# A nanobody against a DUF6673 domain-containing protein

A glutamine on one of the target's helices sits where the nanobody's CDR1 and CDR2 loops meet, with charged side chains to one side and nonpolar ones to the other. The target is a DUF6673 domain-containing protein, possibly just one domain of it. Nothing here was measured: all structures and binding outcomes are computed.

Target: MNIFDKEFAFSSLNANDIERLEQAKAKLEKAEEAERQRAQQTPNMSYAEGIRGQCRIVEAFVDDVLGEGSAAALGLDGNDLGKALTVMTELTRAANQEKQKFDPSLLAPQLNREQRRKAKRRRHHG

Starting nanobody: DVQLVESGGGLVQPGGSLRLSCAASESAFSSIFMAWYRQGPGEQRELVAVIDTYGITSYADSVKGRFTISRDNAKNMVYLLMSNLRPEDTAVYYCNRVAREPWGQGTQVTVSS

Predicted complex (target, then binder):
């Protein structure tokens, strides 16, 4: 997978990589809830502390999907939430674009027509 | 339980504008990151805009400068203001947390001359 001209060992059509992506999404949801609870329990939290908290969540998600150190390789340093959100957006879009390019009929000996049509029309559900 | 209700879609000419609305349940709206997605005919759902609790945003390149995501925490609402619409923006638009079930029914946007 290519993101901002950097190559990563991730394929949207590799079953292990897709399981990793789904696990990363579940961890992201739990991390969002934990960060909201931390903020509620820290009424003196500064805006900068809040930004860093959200950066950690996004950067962990990027590393969970693309591998350890990937967020840093994409230029995330824990301090720029706008850049972190941009990386997360492009990761999600690159994964979807890669799925659209793959033709499961190249794996055809083990797929029937219905399975091939589902693979071509497979939707991202969350 | 997470519930999401999108509205505000319609038929519009190229160059036109629409404002989409999303009524989110309290459990959905409590998420830090809220987003708009779209799904064209025969395509997968794709992320087009993200907003955090501070109002920090990110956009897909194809919509930058034309779309604006915003949120109203008091009303549990997320919005997508779409300007200078193009035929390629034709899709069903969904709001959600980042990439989690369930999804709403979406709202259809059709840009056609």
């Amino acid at each position: 997978m290519n993101i901002f001209d950097k190559e990563f060992a991730f394929s949207s059509l590799n079953a292990n990589d897709i399981e990793r992506l789904e696990q990363a999404k579940a961890k992201l949801e739990k991390a969002e809830e934990a960060e909201r609870q931390r903020a509620q329990q820290t009424p003196n939290m500064s805006y900068a502390e809040g930004i860093r908290g959200q950066c950690r969540i996004v950067e962990a998600f990027v590393d969970d999907v693309l591998g350890e150190g990937s967020a840093a390789a994409l230029g995330l340093d824990g301090n720029d939430l706008g850049k972190a959100l941009t990386v997360m957006t492009e990761l999600t879009r690159a994964a979807n674009q890669e799925k659209q390019k793959f033709d499961p009929s190249l794996l055809a000996p083990q797929l029937n027509r219905e399975q091939r049509r589902k693979a071509k029309r497979r939707r991202h559900h969350g | 339980d997470v519930q999401l209700v999108e509205s505000g879609g319609g038929l519009v000419q190229p160059g036109g504008s629409l404002r989409l609305s999303c009524a989110a349940s309290e459990s959905a709206f409590s998420s830090i990151f809220m987003a708009w997605y779209r799904q064209g005919p025969g395509e997968q759902r794709e992320l087009v805009a993200v907003i955090d609790t501070y109002g920090i945003t990110s956009y897909a390149d194809s919509v930058k400068g034309r779309f604006t995501i915003s949120r109203d925490n008091a009303k549990n609402m997320v919005y997508l203001l779409m300007s200078n619409l193009r035929p390629e923006d034709t899709a069903v638009y969904y709001c959600n947390r980042v990439a989690r079930e369930p999804w709403g029914q979406g709202t259809q946007v059709t840009v056609s001359s």

Numbering runs sequentially along each chain, without an antibody scheme. Mutations are always in the binder, and each variant is compared with the working design, the best so far.

## CDR1 and CDR2 around the target's Gln54

Is there any binding penalty from I32F with I56V?

Prediction: Yes, a penalty. In CDR1, Ile32 touches target Glu32, Glu35, Arg36 and Gln54. Phenylalanine keeps only Glu32 and loses the backbone hydrogen bond to it. In CDR2, Val56 still meets target Leu81 and Leu85, so position 32 is the likelier cause.

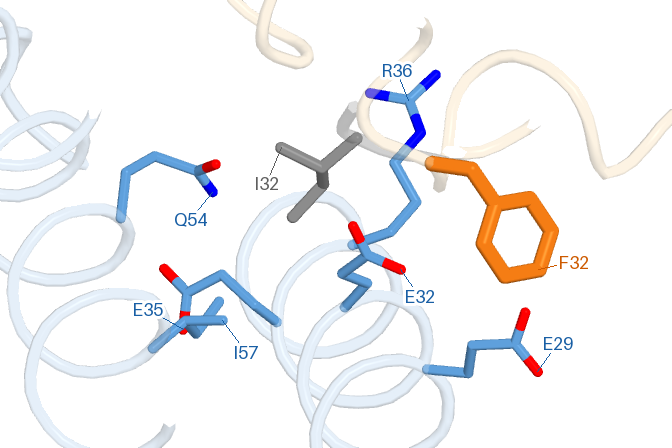
I32F near target Glu32, Glu35, Arg36 and Gln54, with the old side chain gray, the new one orange and target residues blue. In every panel, a dashed line is a polar contact in that particular model; some don't hold up in repeat predictions, and the text doesn't count them.

Do S30R, D52S and T53S strengthen the binder's hold?

Prediction: Yes, binding strengthens. Asp52 only rested against target Gln54 and Leu81, whereas Ser52 hydrogen-bonds to Gln54, and Ser53 keeps threonine's bond to that residue. A neutral hydroxyl may suit this spot better than a carboxylate. Arg30 trades a backbone hydrogen bond to target Arg36 for contact alongside it, despite their like charges. All three mutations enter the working design.

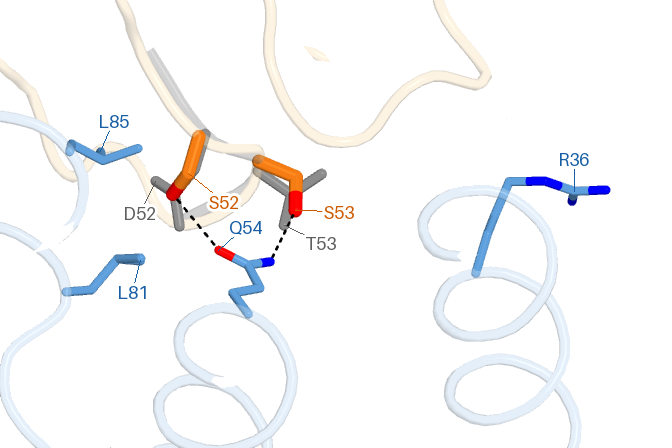
D52S and T53S near target Gln54, Leu81 and Leu85.

True or false: F33W with Y54H makes a weaker binder.

Prediction: True, far weaker. Phe33 lay against target Glu32, Ile57, Val58 and Leu85, and Tyr54 against target Tyr47, Gly50, Ile51 and Gln54. The variant cannot be placed reliably, so its contacts offer no explanation, though tryptophan may be too bulky or histidine too polar.

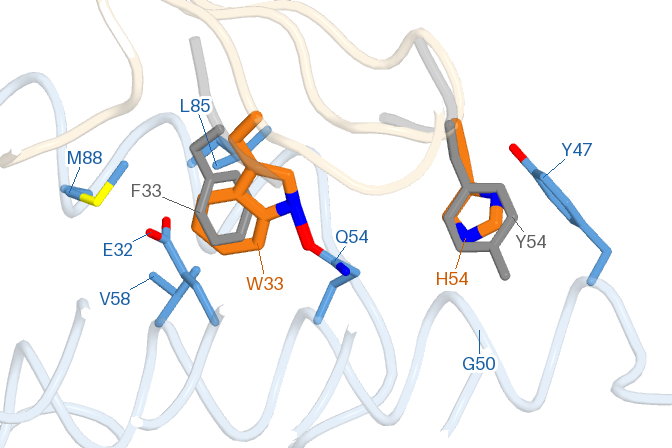
F33W and Y54H with target Tyr47, Gln54, Val58 and Leu85.

## The nonpolar patches and their charged rim

Is binding preserved, improved or reduced following Y54L and V98Y?

Prediction: Improved. Leu54 covers the same target residues as tyrosine did. In CDR3, Val98 touched only target Met88, while Tyr98 also reaches Leu28, Phe61 and Thr92, hydrogen-bonding to the threonine. Filling this largely nonpolar patch plausibly helps, though neither mutation is tested alone. Both are carried forward.

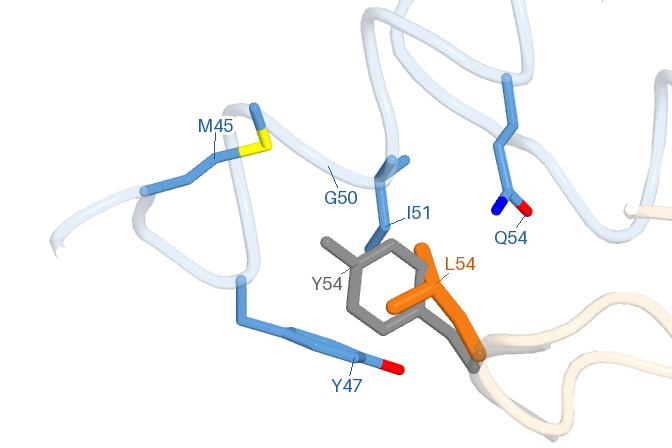
Y54L against target Tyr47, Gly50, Ile51 and Gln54.

Do R30G and F33P carry a binding penalty?

Prediction: Yes, a large one, and the binder docks differently. In the working design, Arg30 forms a salt bridge with target Glu33; glycine makes no lasting contact. Pro33 meets only target Gln54. Proline has neither phenylalanine's reach nor a backbone NH, which may explain the lost nonpolar contacts and hydrogen bond to target Glu32.

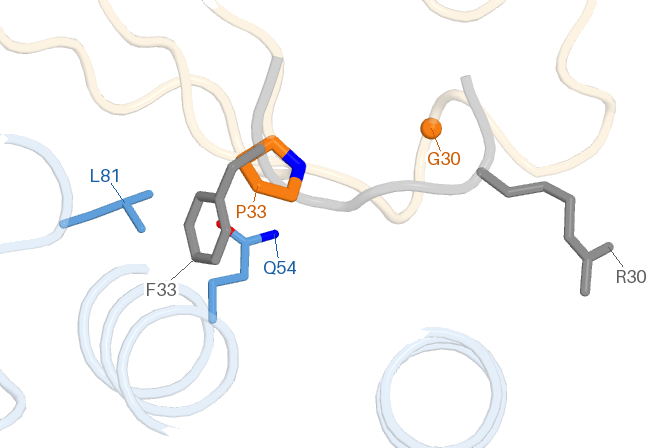
F33P and R30G with target Gln54 and Leu81, the old binder laid onto the new pose.

Do S31H and I32Y tighten the binder's grip?

Prediction: No, binding weakens. Ser31 only grazed target Glu32. His31 reaches target Arg36, but the binder's Arg30 loses its contact there. Tyr32 retains only target Glu32, without the backbone hydrogen bond, suggesting that the ring settles less readily here than isoleucine.

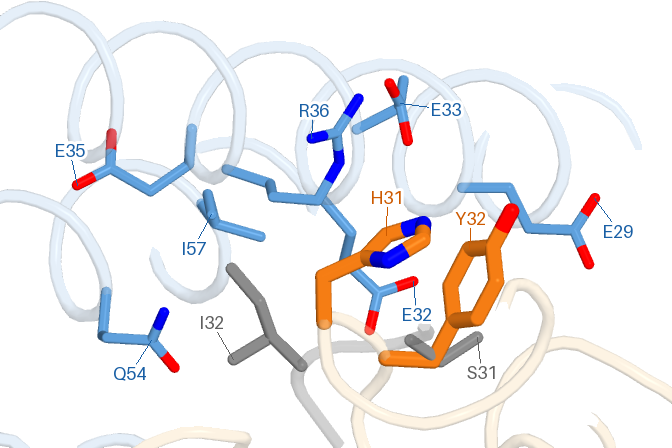
I32Y and S31H near target Glu32, Glu35, Arg36 and Gln54.

True or false: I32F with L54Q weakens binding.

Prediction: False; binding hardly shifts. This time Phe32 keeps isoleucine's contacts and adds target Arg36 and Ile57, so a ring can fit. However, the binder's Phe33 lets go of target Glu32, and glutamine at 54 keeps target Tyr47 and Ile51 while losing Gly50 and Gln54. Gains and losses may cancel, and the working design stays.

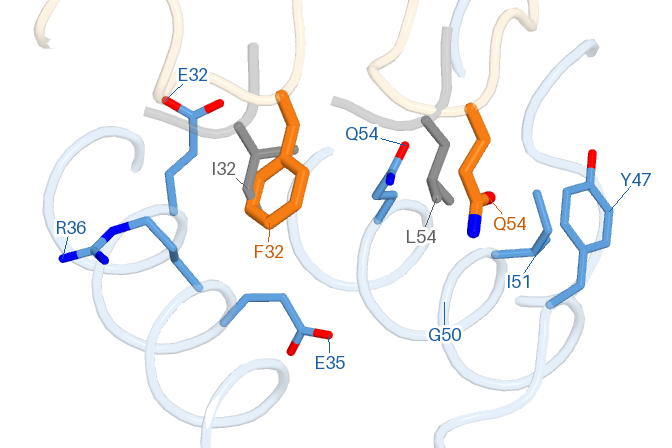
I32F and L54Q near target Glu32, Arg36, Tyr47 and Ile51.

## CDR2 and its neighbors along the target's Leu85 helix

Following I32L and S58R, is binding preserved, improved or reduced?

Prediction: Reduced. Leu32 reproduces isoleucine's contacts. Ser58 hydrogen-bonded to target Thr86 and Thr89; arginine keeps the Thr86 bond and exchanges the other for one to the Gly82 backbone. Farther away, the binder's Tyr98 loses target Leu28. The long arginine may shift the binder, but the contacts do not settle the cause.

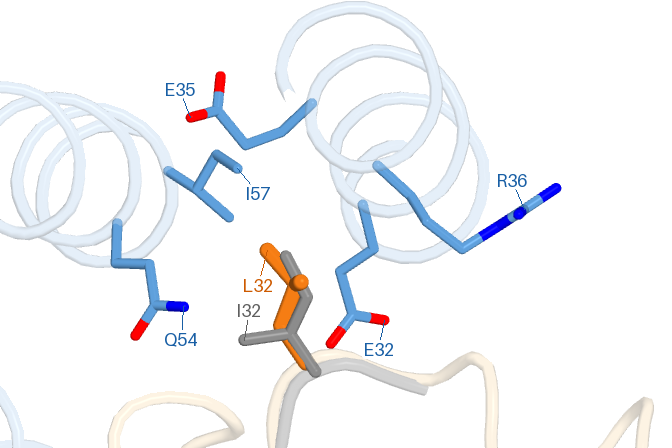
I32L beside target Glu32, Glu35 and Gln54.

Any binding penalty from S52G and L54F?

Prediction: Yes, binding suffers. Phe54 meets the same target residues as leucine. Gly52 has no hydroxyl to bond with target Gln54 and only brushes Leu85, while the binder's Ser58 loses its bond to target Thr86. The missing hydroxyl is the more likely problem.

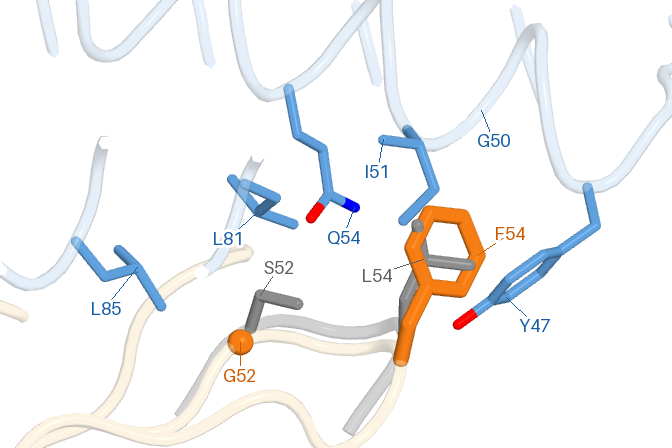
L54F and S52G near target Tyr47, Ile51, Gln54 and Leu85.

Do F33Y and Y98S strengthen binding?

Prediction: No, it becomes much weaker. Tyr33 leaves target Glu32, Ile57 and Val58, lying instead against Leu85, Met88 and Thr89. Ser98 gives up target Leu28, Phe61 and Met88 and scarcely reaches Thr92. The framework's Arg45 also loses its backbone bond to target Asn96. Disturbing both aromatic contacts probably loosens the interface's core.

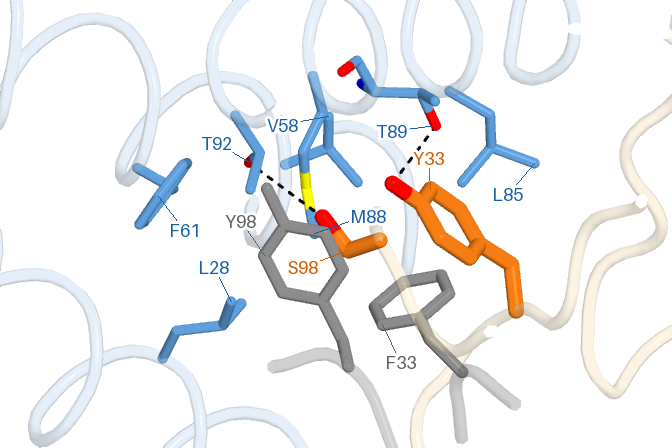
F33Y and Y98S among target Leu28, Val58, Phe61, Leu85 and Met88.

## The polar contacts at the target's Glu33 and Gln54

True or false: R30H with S53L gives a weaker binder.

Prediction: True. Histidine, shorter and mostly uncharged, loses arginine's salt bridge to target Glu33. Leu53 touches target Arg36 but cannot replace serine's hydrogen bond to Gln54. Either polar loss could matter.

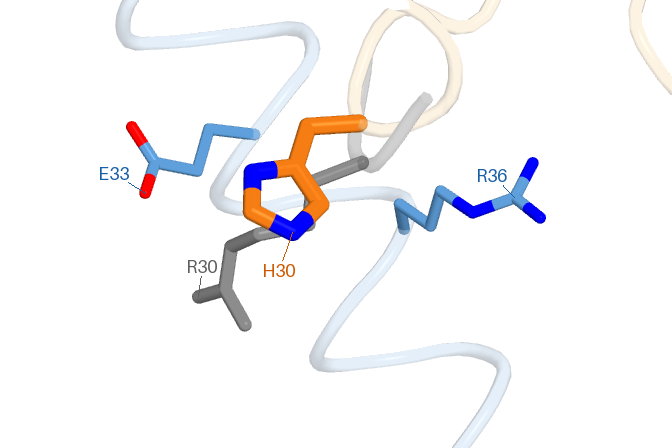
R30H near target Glu33 and Arg36.

Is binding preserved, improved or reduced after I32Y and S52V?

Prediction: Greatly reduced. Tyr32 keeps target Gln54 but loses Glu32 and Glu35. Val52 lacks serine's hydrogen bond to target Gln54 and finds no stable partner. CDR1 and CDR2 both lose a polar anchor, which may explain the size of the drop.

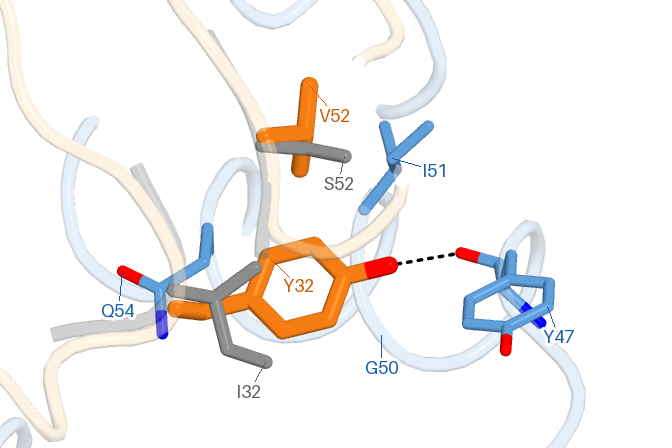
I32Y and S52V with target Tyr47, Ile51 and Gln54, the old binder laid onto the new pose.

## The CDR2 strand, CDR3 and the edges of the site

Is there a binding penalty for S58A with A99M?

Prediction: None; it is a bonus. Ala99 only skimmed target Lys25, whereas methionine's long, flexible side chain lies against Leu21, Lys25 and Phe61. Ala58 gives up serine's hydrogen bonds but sits against target Leu85 and Thr86. The binder's Arg97 loses its salt bridge to target Glu29, yet the added nonpolar contact appears to outweigh these losses. Both mutations join the working design.

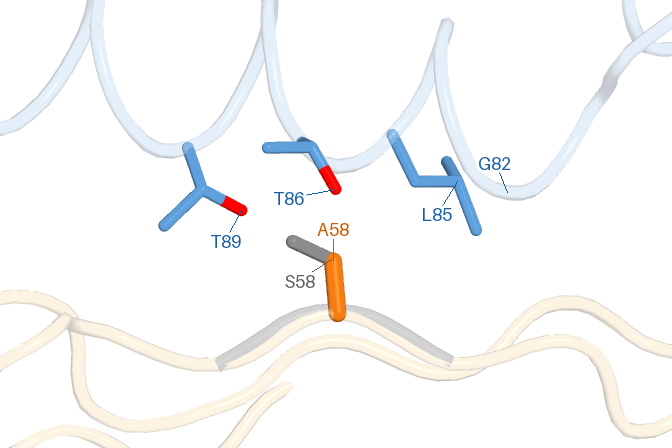
S58A beside target Leu85, Thr86 and Thr89.

Do V50Y and S52L strengthen the hold on the target?

Prediction: No, it weakens sharply. Like valine, Tyr50 only skims target Leu85 and Thr89. Leu52 exchanges the hydrogen bond to target Gln54 for contact with Leu81 and Leu85, and the binder's Phe33 loses target Glu32. The extra bulk may push CDR1 out of place.

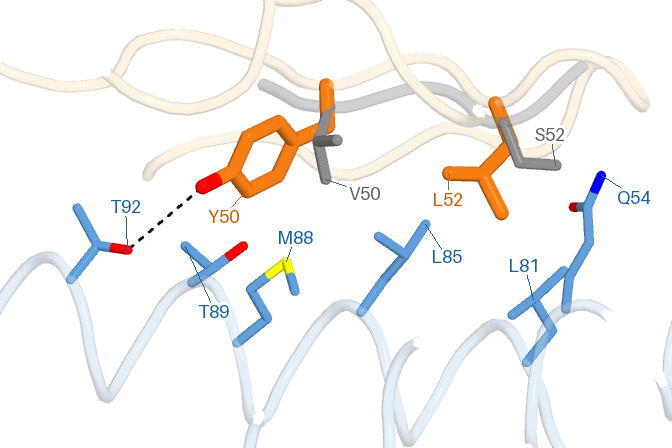
S52L and V50Y near target Gln54, Leu81, Leu85 and Thr89.

True or false: S31T, I56V and R100G together weaken binding.

Prediction: False; it stays about level. Thr31 remains marginal, as serine was, and Val56 keeps target Leu81 and Leu85. Gly100 loses arginine's salt bridge to target Glu29, but the binder's Arg97 regains its own, perhaps compensating. The working design is unchanged.

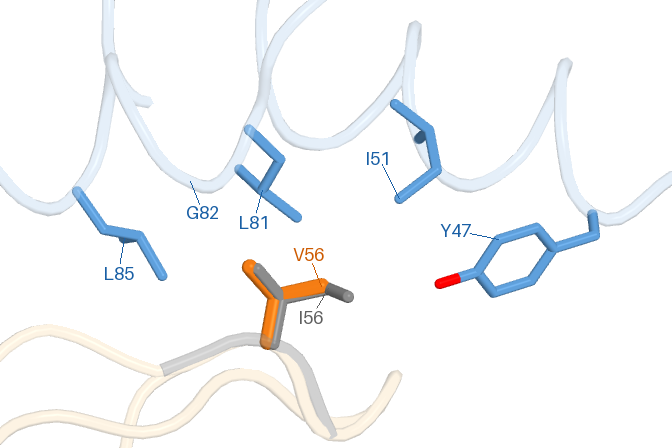
I56V beside target Leu81 and Leu85.

Is binding preserved, improved or reduced with R30Y, S52V and Y59H?

Prediction: Reduced. Tyr30 hydrogen-bonds to target Arg36 but loses the Glu33 salt bridge. Val52 touches target Leu85 instead of bonding to Gln54, and His59, like tyrosine, hardly meets target Thr89. The binder's Met99 also loses target Phe61. New contacts with target Leu85 and Met88 apparently do not cover these losses.

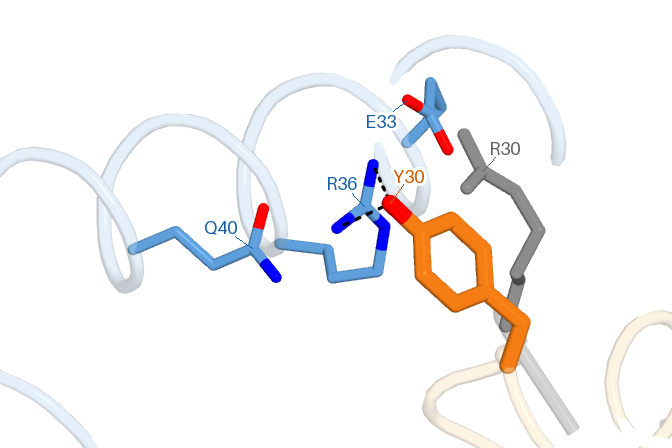
R30Y near target Glu33 and Arg36.

## What the target wants

The best design carries S30R, D52S, T53S, Y54L, S58A, V98Y and A99M. It is predicted to bind far better than the start, with a confidently modelled interface.

Final nanobody: DVQLVESGGGLVQPGGSLRLSCAASESAFRSIFMAWYRQGPGEQRELVAVISSLGITAYADSVKGRFTISRDNAKNMVYLLMSNLRPEDTAVYYCNRYMREPWGQGTQVTVSS

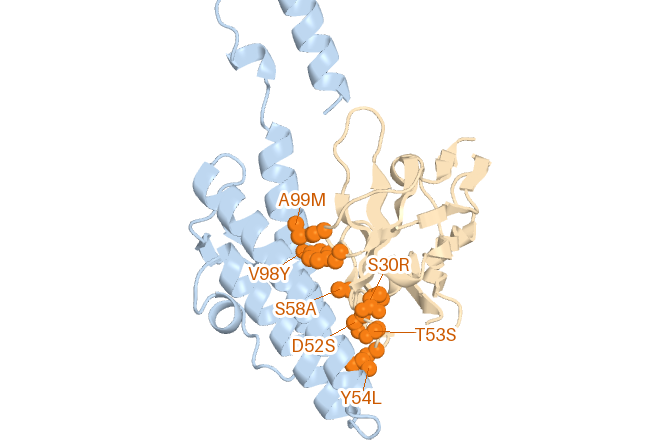
The final complex, with the target pale blue, the binder pale orange and side chains that differ from the start as orange spheres.

Since mutations always came in groups, preferences at single positions are inferences. The predictions favor small hydroxyl side chains at binder positions 52 and 53, bonding to target Gln54. They favor nonpolar contact around that center: Phe33 against target Ile57, Val58 and Leu85, Tyr98 against target Leu28, Phe61 and Met88, and Met99 reaching target Leu21. Ile32 and Arg30 suit the charged rim, while Leu54, Ile56 and a small Ala58 cover the CDR2 side.

There seems to be room for valine at 56, threonine at 31 and, if Arg97 pairs with target Glu29, glycine at 100. The predictions discourage replacing Phe33, Ser52 or Arg30, putting tyrosine at 32, or shrinking Tyr98: every variant that did so was modelled to bind more weakly.